Biochemist: A helix-borne tyrosine lies in the site on NusB, a transcription antitermination protein from Laribacter, where our nanobody is modelled to sit.

The target is: MKTPRRRAREFAVQGIYQWQLNALTPATIEKNLRDNEQFAKADEALFRTLLYGVLNDPVRIESAIASHFERAPEDVSPVERAVLLMAAFELTQQAETPLAVIINEAIEIAKTFGGAEGHRFVNGVLDKYAAEVRPEEFEAVRSHRRNKRPAADKPVATDKPAAAE

The starting nanobody, numbered sequentially, is: QVQLVETGGGLVQAGGSLRLSCAASGNISSFLLIGWYRQAPGKQRELVAAIQGFGITNYADSVQGRFTISRDNAKNAVYLQMNSLTPEDTAVYFCNAKVPRPSGWGGSADYWGQGTQVTVSS

Structural biologist: That is target Tyr17, which meets CDR1 and CDR2. All structures and binding changes here are computed, with no measurement to confirm them. Each candidate mutates the template, the best nanobody so far.

Biochemist: What is your verdict on p.Gln52Glu?

Structural biologist: Unfavourable; predicted binding drops sharply. In CDR2, Gln52 rests against target Tyr17 and hydrogen-bonds to target Gln18. Glutamate keeps the packing but loses the bond, perhaps because it lacks the amide's hydrogen donor.

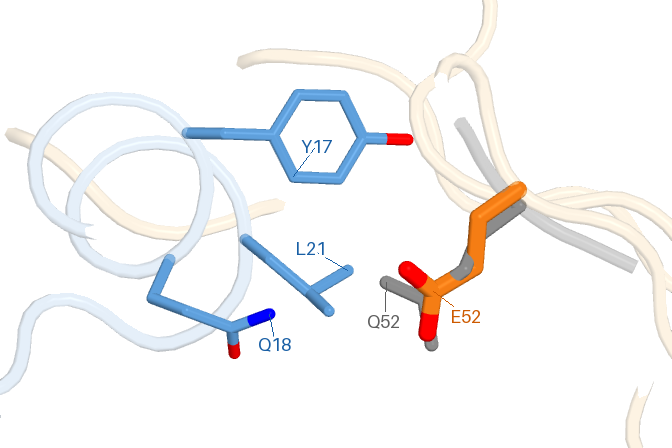
Mutation p.Gln52Glu near target Tyr17 and Gln18, with the old side chain gray, the new orange and target residues blue. The close-ups each come from a single predicted structure, whose polar contacts are dashed; a bond that most other predictions lack is treated as absent in the text.

Biochemist: If the template acquires p.Ser30Asn/p.Ala109Glu, which way does binding move?

Structural biologist: Probably nowhere; the prediction stays about flat. In CDR1, Asn30 copies serine's hydrogen bond to the target's Glu74 backbone and its contact with target Asp75. CDR3 position 109 makes no lasting contact either way.

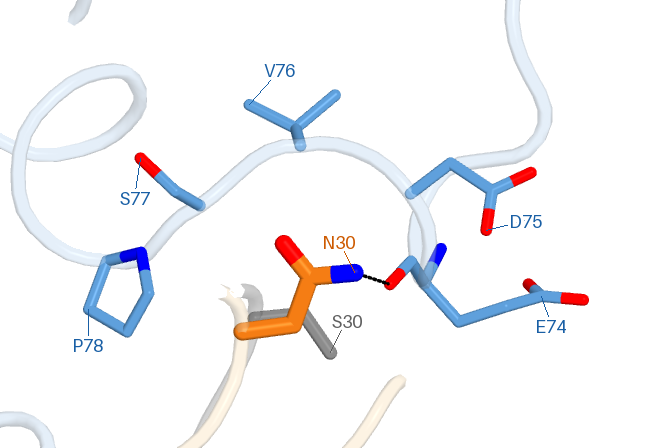
Mutation p.Ser30Asn near target Glu74 and Asp75.

Biochemist: Which binds more tightly, p.Leu32Ala or the template?

Structural biologist: The template, by a wide predicted margin. Leu32 in CDR1 nestles among target Tyr17, Gln20, Leu21 and Pro78, its backbone hydrogen-bonding to that tyrosine. The alanine candidate cannot be placed reliably, suggesting this template depends on leucine's packing.

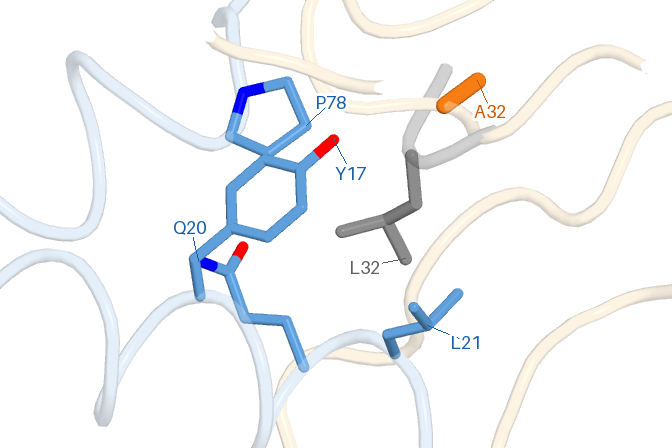
Mutation p.Leu32Ala overlaid on the earlier pose, with target Tyr17, Gln20, Leu21 and Pro78.

Biochemist: Is binding preserved with p.Gly53Leu/p.Ser103Lys?

Structural biologist: No, it is predicted to fall steeply. The backbone of CDR2 Gly53 hydrogen-bonds to target Tyr17, while CDR3 Ser103 grazes target Glu62. The candidate has no convincing pose. Leucine may crowd the tyrosine, but either mutation could be responsible.

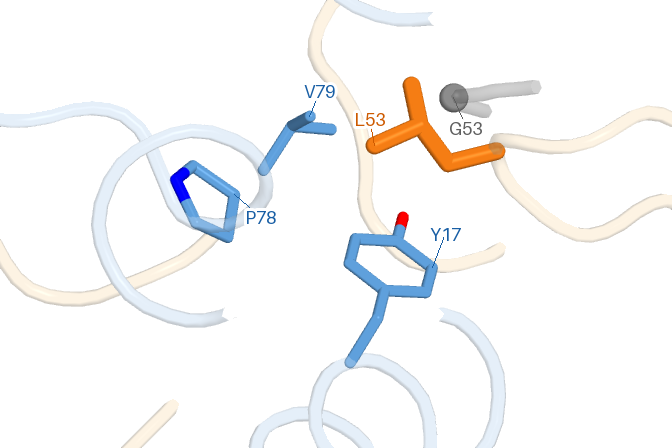
Mutation p.Gly53Leu near target Tyr17, Pro78 and Val79.

Biochemist: How do you judge p.Leu32Met?

Structural biologist: Very unfavourable in the prediction. Leucine's fit around target Tyr17 and Leu21 gives way to an uncertain placement. Methionine is also hydrophobic, but unbranched and more flexible, so greasiness alone seems insufficient.

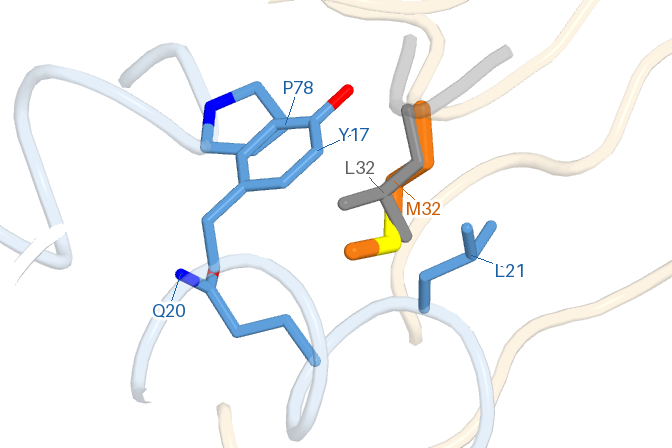
Mutation p.Leu32Met near target Tyr17 and Leu21.

Biochemist: Where would p.Gly104Arg take binding?

Structural biologist: Downward, the model suggests. Gly104 in CDR3 brushes target Val59 and Glu62. Arginine finds no stable partner, despite that nearby negative charge.

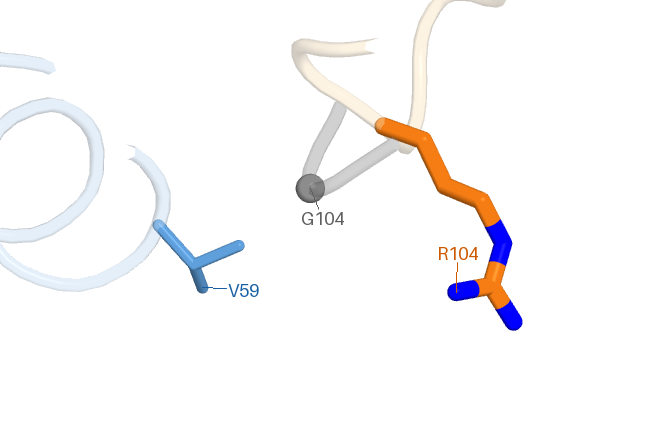
Mutation p.Gly104Arg near target Val59.

Biochemist: Compare p.Trp105Arg/p.Ala109Leu with the template: which holds tighter?

Structural biologist: The candidate is predicted to, and becomes the template. Arg105 skims target Trp19, as tryptophan does, and position 109 still has no steady contact. However, the nanobody's Gly104 backbone gains a hydrogen bond to target Glu62. CDR3 may settle differently, though neither mutation can be credited alone.

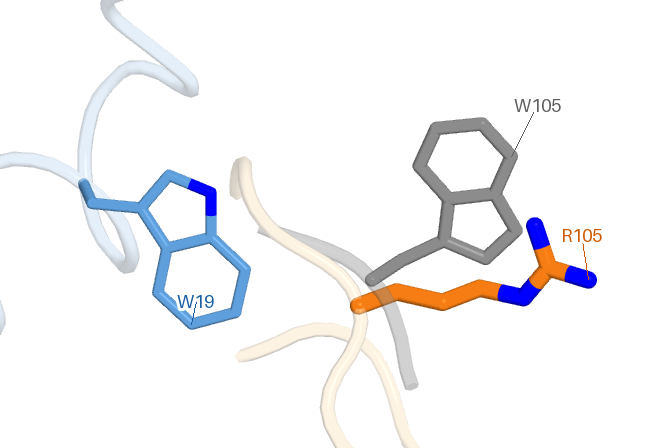
Mutation p.Trp105Arg near target Trp19.

Biochemist: Does binding survive p.Leu32Ala on this template?

Structural biologist: No, computed binding is greatly reduced. Without leucine's bulk against target Tyr17, Gln20, Leu21 and Pro78, again no dependable pose emerges.

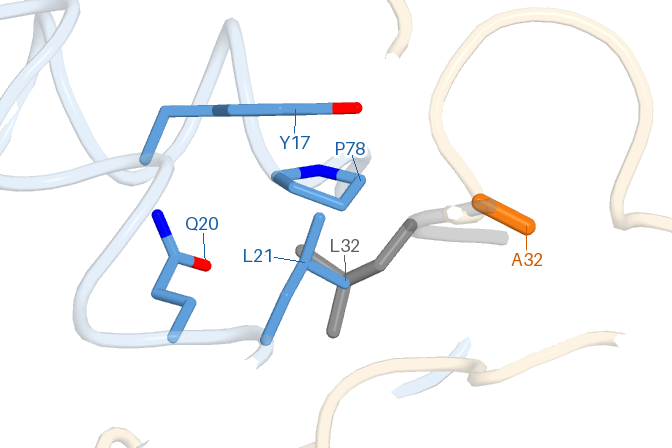
Mutation p.Leu32Ala near target Tyr17, Gln20, Leu21 and Pro78.

Biochemist: And your verdict on p.Gln52Glu here?

Structural biologist: Unfavourable; predicted binding declines. Glutamate stays against target Tyr17 but again forfeits the bond to target Gln18. The nanobody's Leu33 and Phe54 also lose their packing with target Leu21 and Val13, respectively.

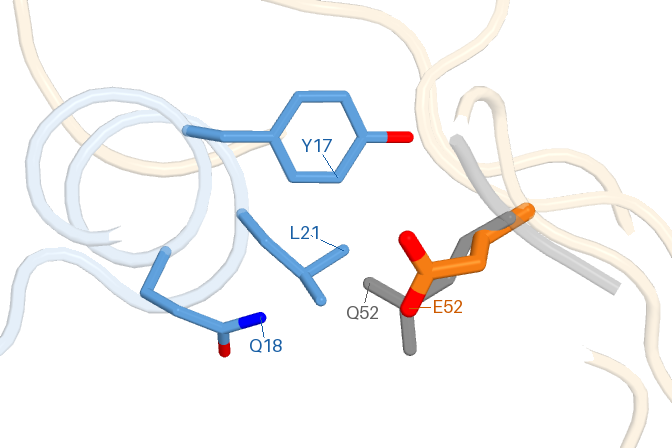
Mutation p.Gln52Glu near target Tyr17, Gln18 and Leu21.

Biochemist: Suppose the template takes p.Gly106Phe/p.Gly107Arg. Where does binding go?

Structural biologist: Far downward, by prediction. Phe106 leans on target Trp19 and Pro58, where glycine makes only glancing contacts, but position 107 loses its backbone hydrogen bonds with target Trp19 and Gln20. Nanobody Gly104 also releases target Glu62, and Ser108 releases target Leu21. The glycines plausibly permit a CDR3 shape that larger residues disturb.

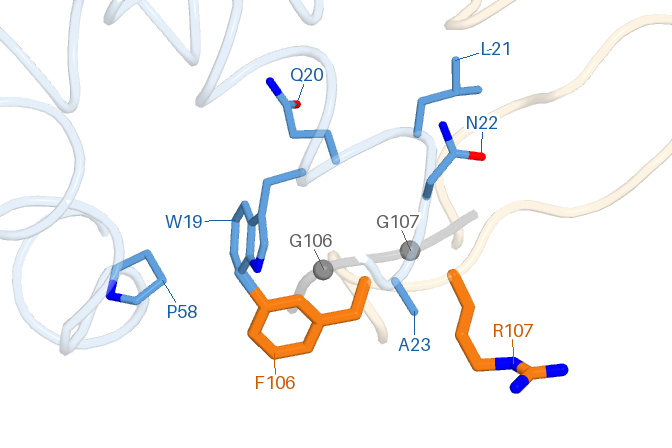
Mutations p.Gly106Phe/p.Gly107Arg near target Trp19, Gln20 and Pro58.

Biochemist: Which is tighter, p.Ser103Gly/p.Gly104Ser or the template?

Structural biologist: Neither; they are predicted to be about equivalent, so the template stays. Position 103 remains peripheral. Ser104 hydrogen-bonds to target Glu62, as glycine's backbone does, and adds packing against target Trp19, Pro58 and Glu62, without evident benefit.

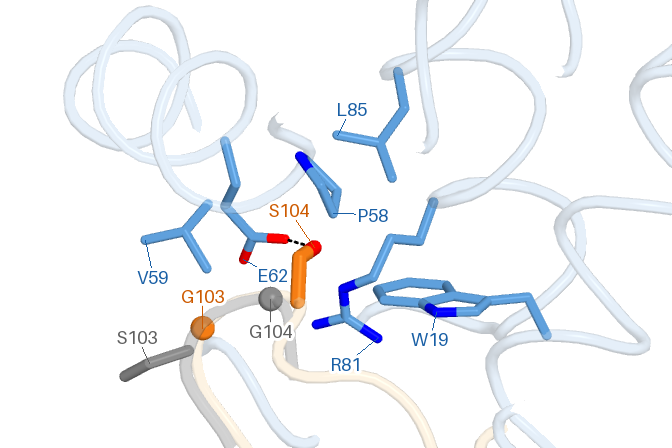
Mutations p.Ser103Gly/p.Gly104Ser near target Trp19, Pro58 and Glu62.

Biochemist: Is binding preserved with p.Leu33Gln?

Structural biologist: Preserved and improved in the model, making this the template. In CDR1, leucine presses against target Leu21, whereas glutamine hardly reaches it, and nanobody Gln52 stops packing against target Tyr17. These contacts do not explain the gain.

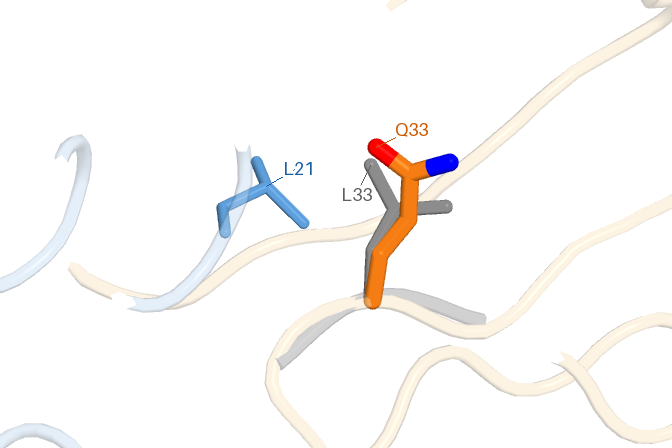
Mutation p.Leu33Gln near target Leu21.

Biochemist: What verdict does p.Phe31Leu/p.Leu32Phe get?

Structural biologist: Unfavourable, with a large predicted loss. Position 31 gives up a faint touch on target Tyr17. Phe32 retains only target Pro78, losing the other packing and the backbone bond to the tyrosine, although nanobody Gln52 regains contact there. The new ring may be too bulky, but its effect is not isolated.

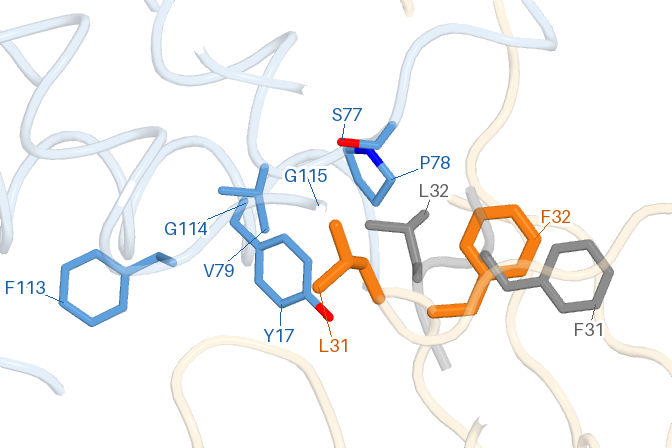
Mutations p.Phe31Leu/p.Leu32Phe near target Tyr17 and Pro78.

Biochemist: Which way would p.Arg101Phe/p.Arg105Trp move binding?

Structural biologist: The expected direction is down. In CDR3, position 101 loses its slight contact with target Arg81. Trp105 replaces arginine's light touches with packing against target Pro58 and Val59, and nanobody Gln52 returns to target Tyr17. The contacts offer no clear reason for the decline.

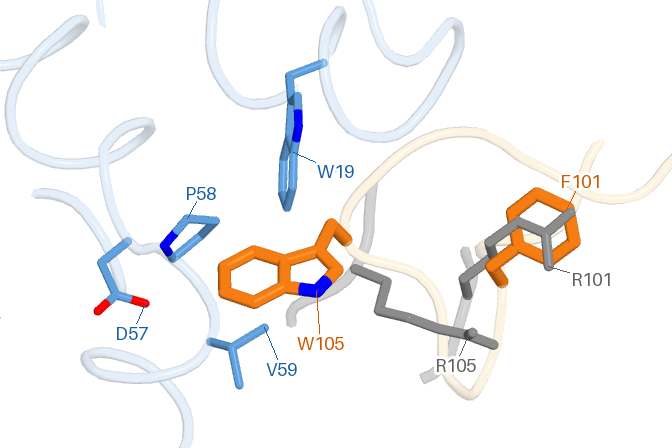
Mutations p.Arg101Phe/p.Arg105Trp near target Pro58 and Val59.

Biochemist: Between p.Ser103Asp/p.Gly106Phe and the template, which binds better?

Structural biologist: The template, by far, in the prediction. Phe106 lies more firmly than glycine against target Trp19 and Ala23, but Asp103 loses serine's fleeting contacts, and nanobody Gly104 loses its bond to target Glu62. Aspartate might repel that glutamate, or phenylalanine might displace the loop.

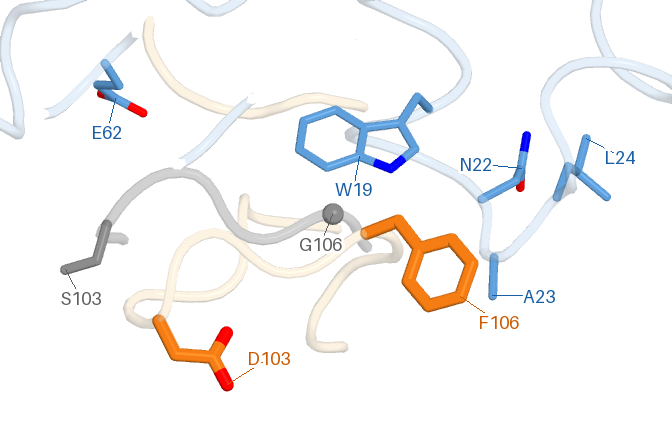
Mutations p.Ser103Asp/p.Gly106Phe near target Trp19, Ala23 and Glu62.

Biochemist: Does binding hold up with p.Ser30Tyr/p.Ser108Thr?

Structural biologist: No, modelled binding is much weaker. Tyr30 trades the hydrogen bond to the target's Glu74 backbone for packing against target Asp75 and Ser77. Thr108 still touches target Leu21 but no longer bonds to its backbone. Nanobody Gly104 and Gly107 lose bonds to target Glu62 and Trp19, respectively, which Gln52's renewed contact with target Tyr17 apparently cannot offset.

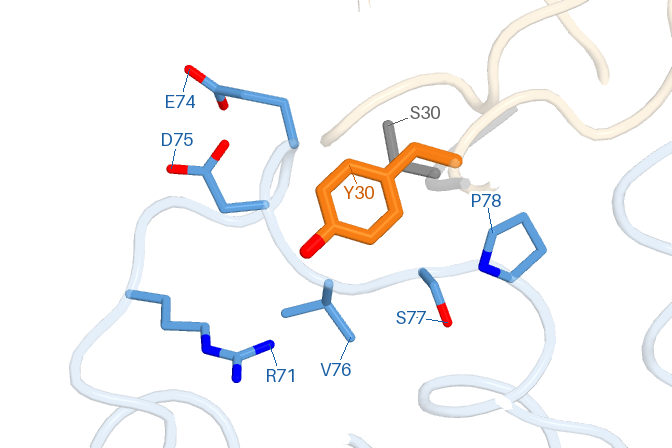
Mutation p.Ser30Tyr near target Glu74, Asp75 and Ser77.

Biochemist: How do you rate p.Leu32Ala/p.Ser103Gly?

Structural biologist: Favourable; predicted binding rises, and this becomes the template. Ala32 keeps the backbone bond to target Tyr17 but packs only against target Leu21, while Gly103 stays marginal. Nanobody Gln52 now packs against target Tyr17 and Leu21, and nanobody Pro100 against target Gln20, although Ser108 loses its bond to the target's Leu21 backbone. Alanine fares badly on earlier templates, so perhaps the nanobody's Gln33, Gly103 or both let its neighbours compensate.

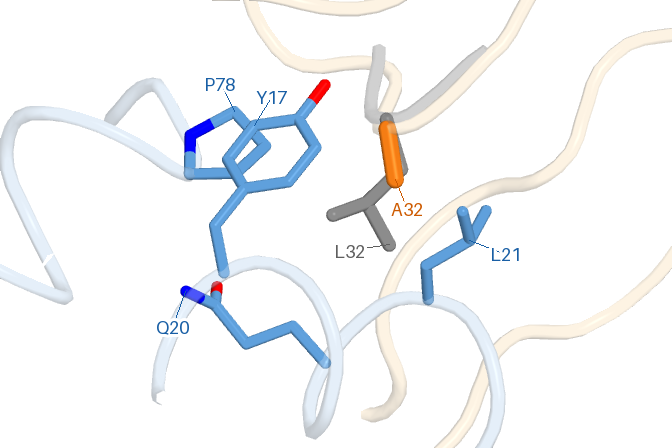
Mutation p.Leu32Ala near target Tyr17, Gln20 and Leu21.

Biochemist: Which design comes out best overall?

Structural biologist: This one, carrying p.Leu32Ala/p.Leu33Gln/p.Ser103Gly/p.Trp105Arg/p.Ala109Leu. It is predicted to bind far better than the start, with a confidently modelled interface.

Its sequence is: QVQLVETGGGLVQAGGSLRLSCAASGNISSFAQIGWYRQAPGKQRELVAAIQGFGITNYADSVQGRFTISRDNAKNAVYLQMNSLTPEDTAVYFCNAKVPRPGGRGGSLDYWGQGTQVTVSS

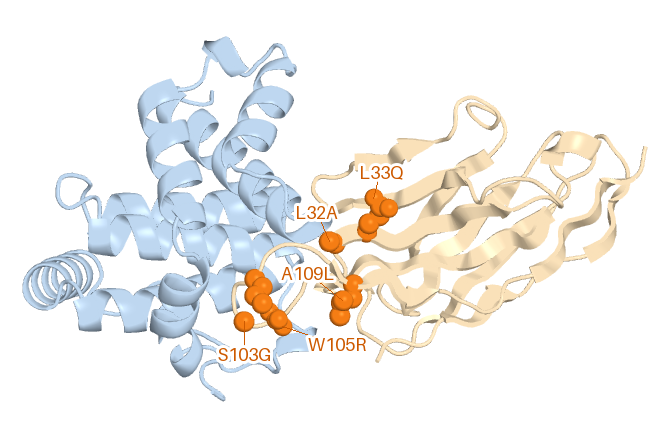
The final complex, with the target pale blue, the nanobody pale orange and side chains differing from the start as orange spheres.

Biochemist: So what does this target want from a binder?

Structural biologist: The predictions favour surrounding target Tyr17 with backbone hydrogen bonds from nanobody positions 32 and 53, plus a neutral amide at 52 that also reaches target Gln18. The nanobody's Phe54, never varied, lays an aromatic ring against target Val13, Gln14, Tyr17, Val79 and Phe113.

They also favour small nanobody residues that preserve hydrogen bonds: serine or asparagine at 30 for target Glu74, glycine or serine at 104 for target Glu62, and Gly107 with Ser108 along the target backbone at Trp19 and Gln20. Gln33 and the Arg105/Leu109 pair seem to help indirectly.

On the nanobody, they argue against glutamate at 52, methionine at 32 and arginine at 104. Paired mutations also cast suspicion on added bulk at 32, 53 and 106 to 108, and on tyrosine at 30. Extra packing tends not to repay lost hydrogen bonds, and the choice between leucine and alanine at 32 depends on the rest of the design.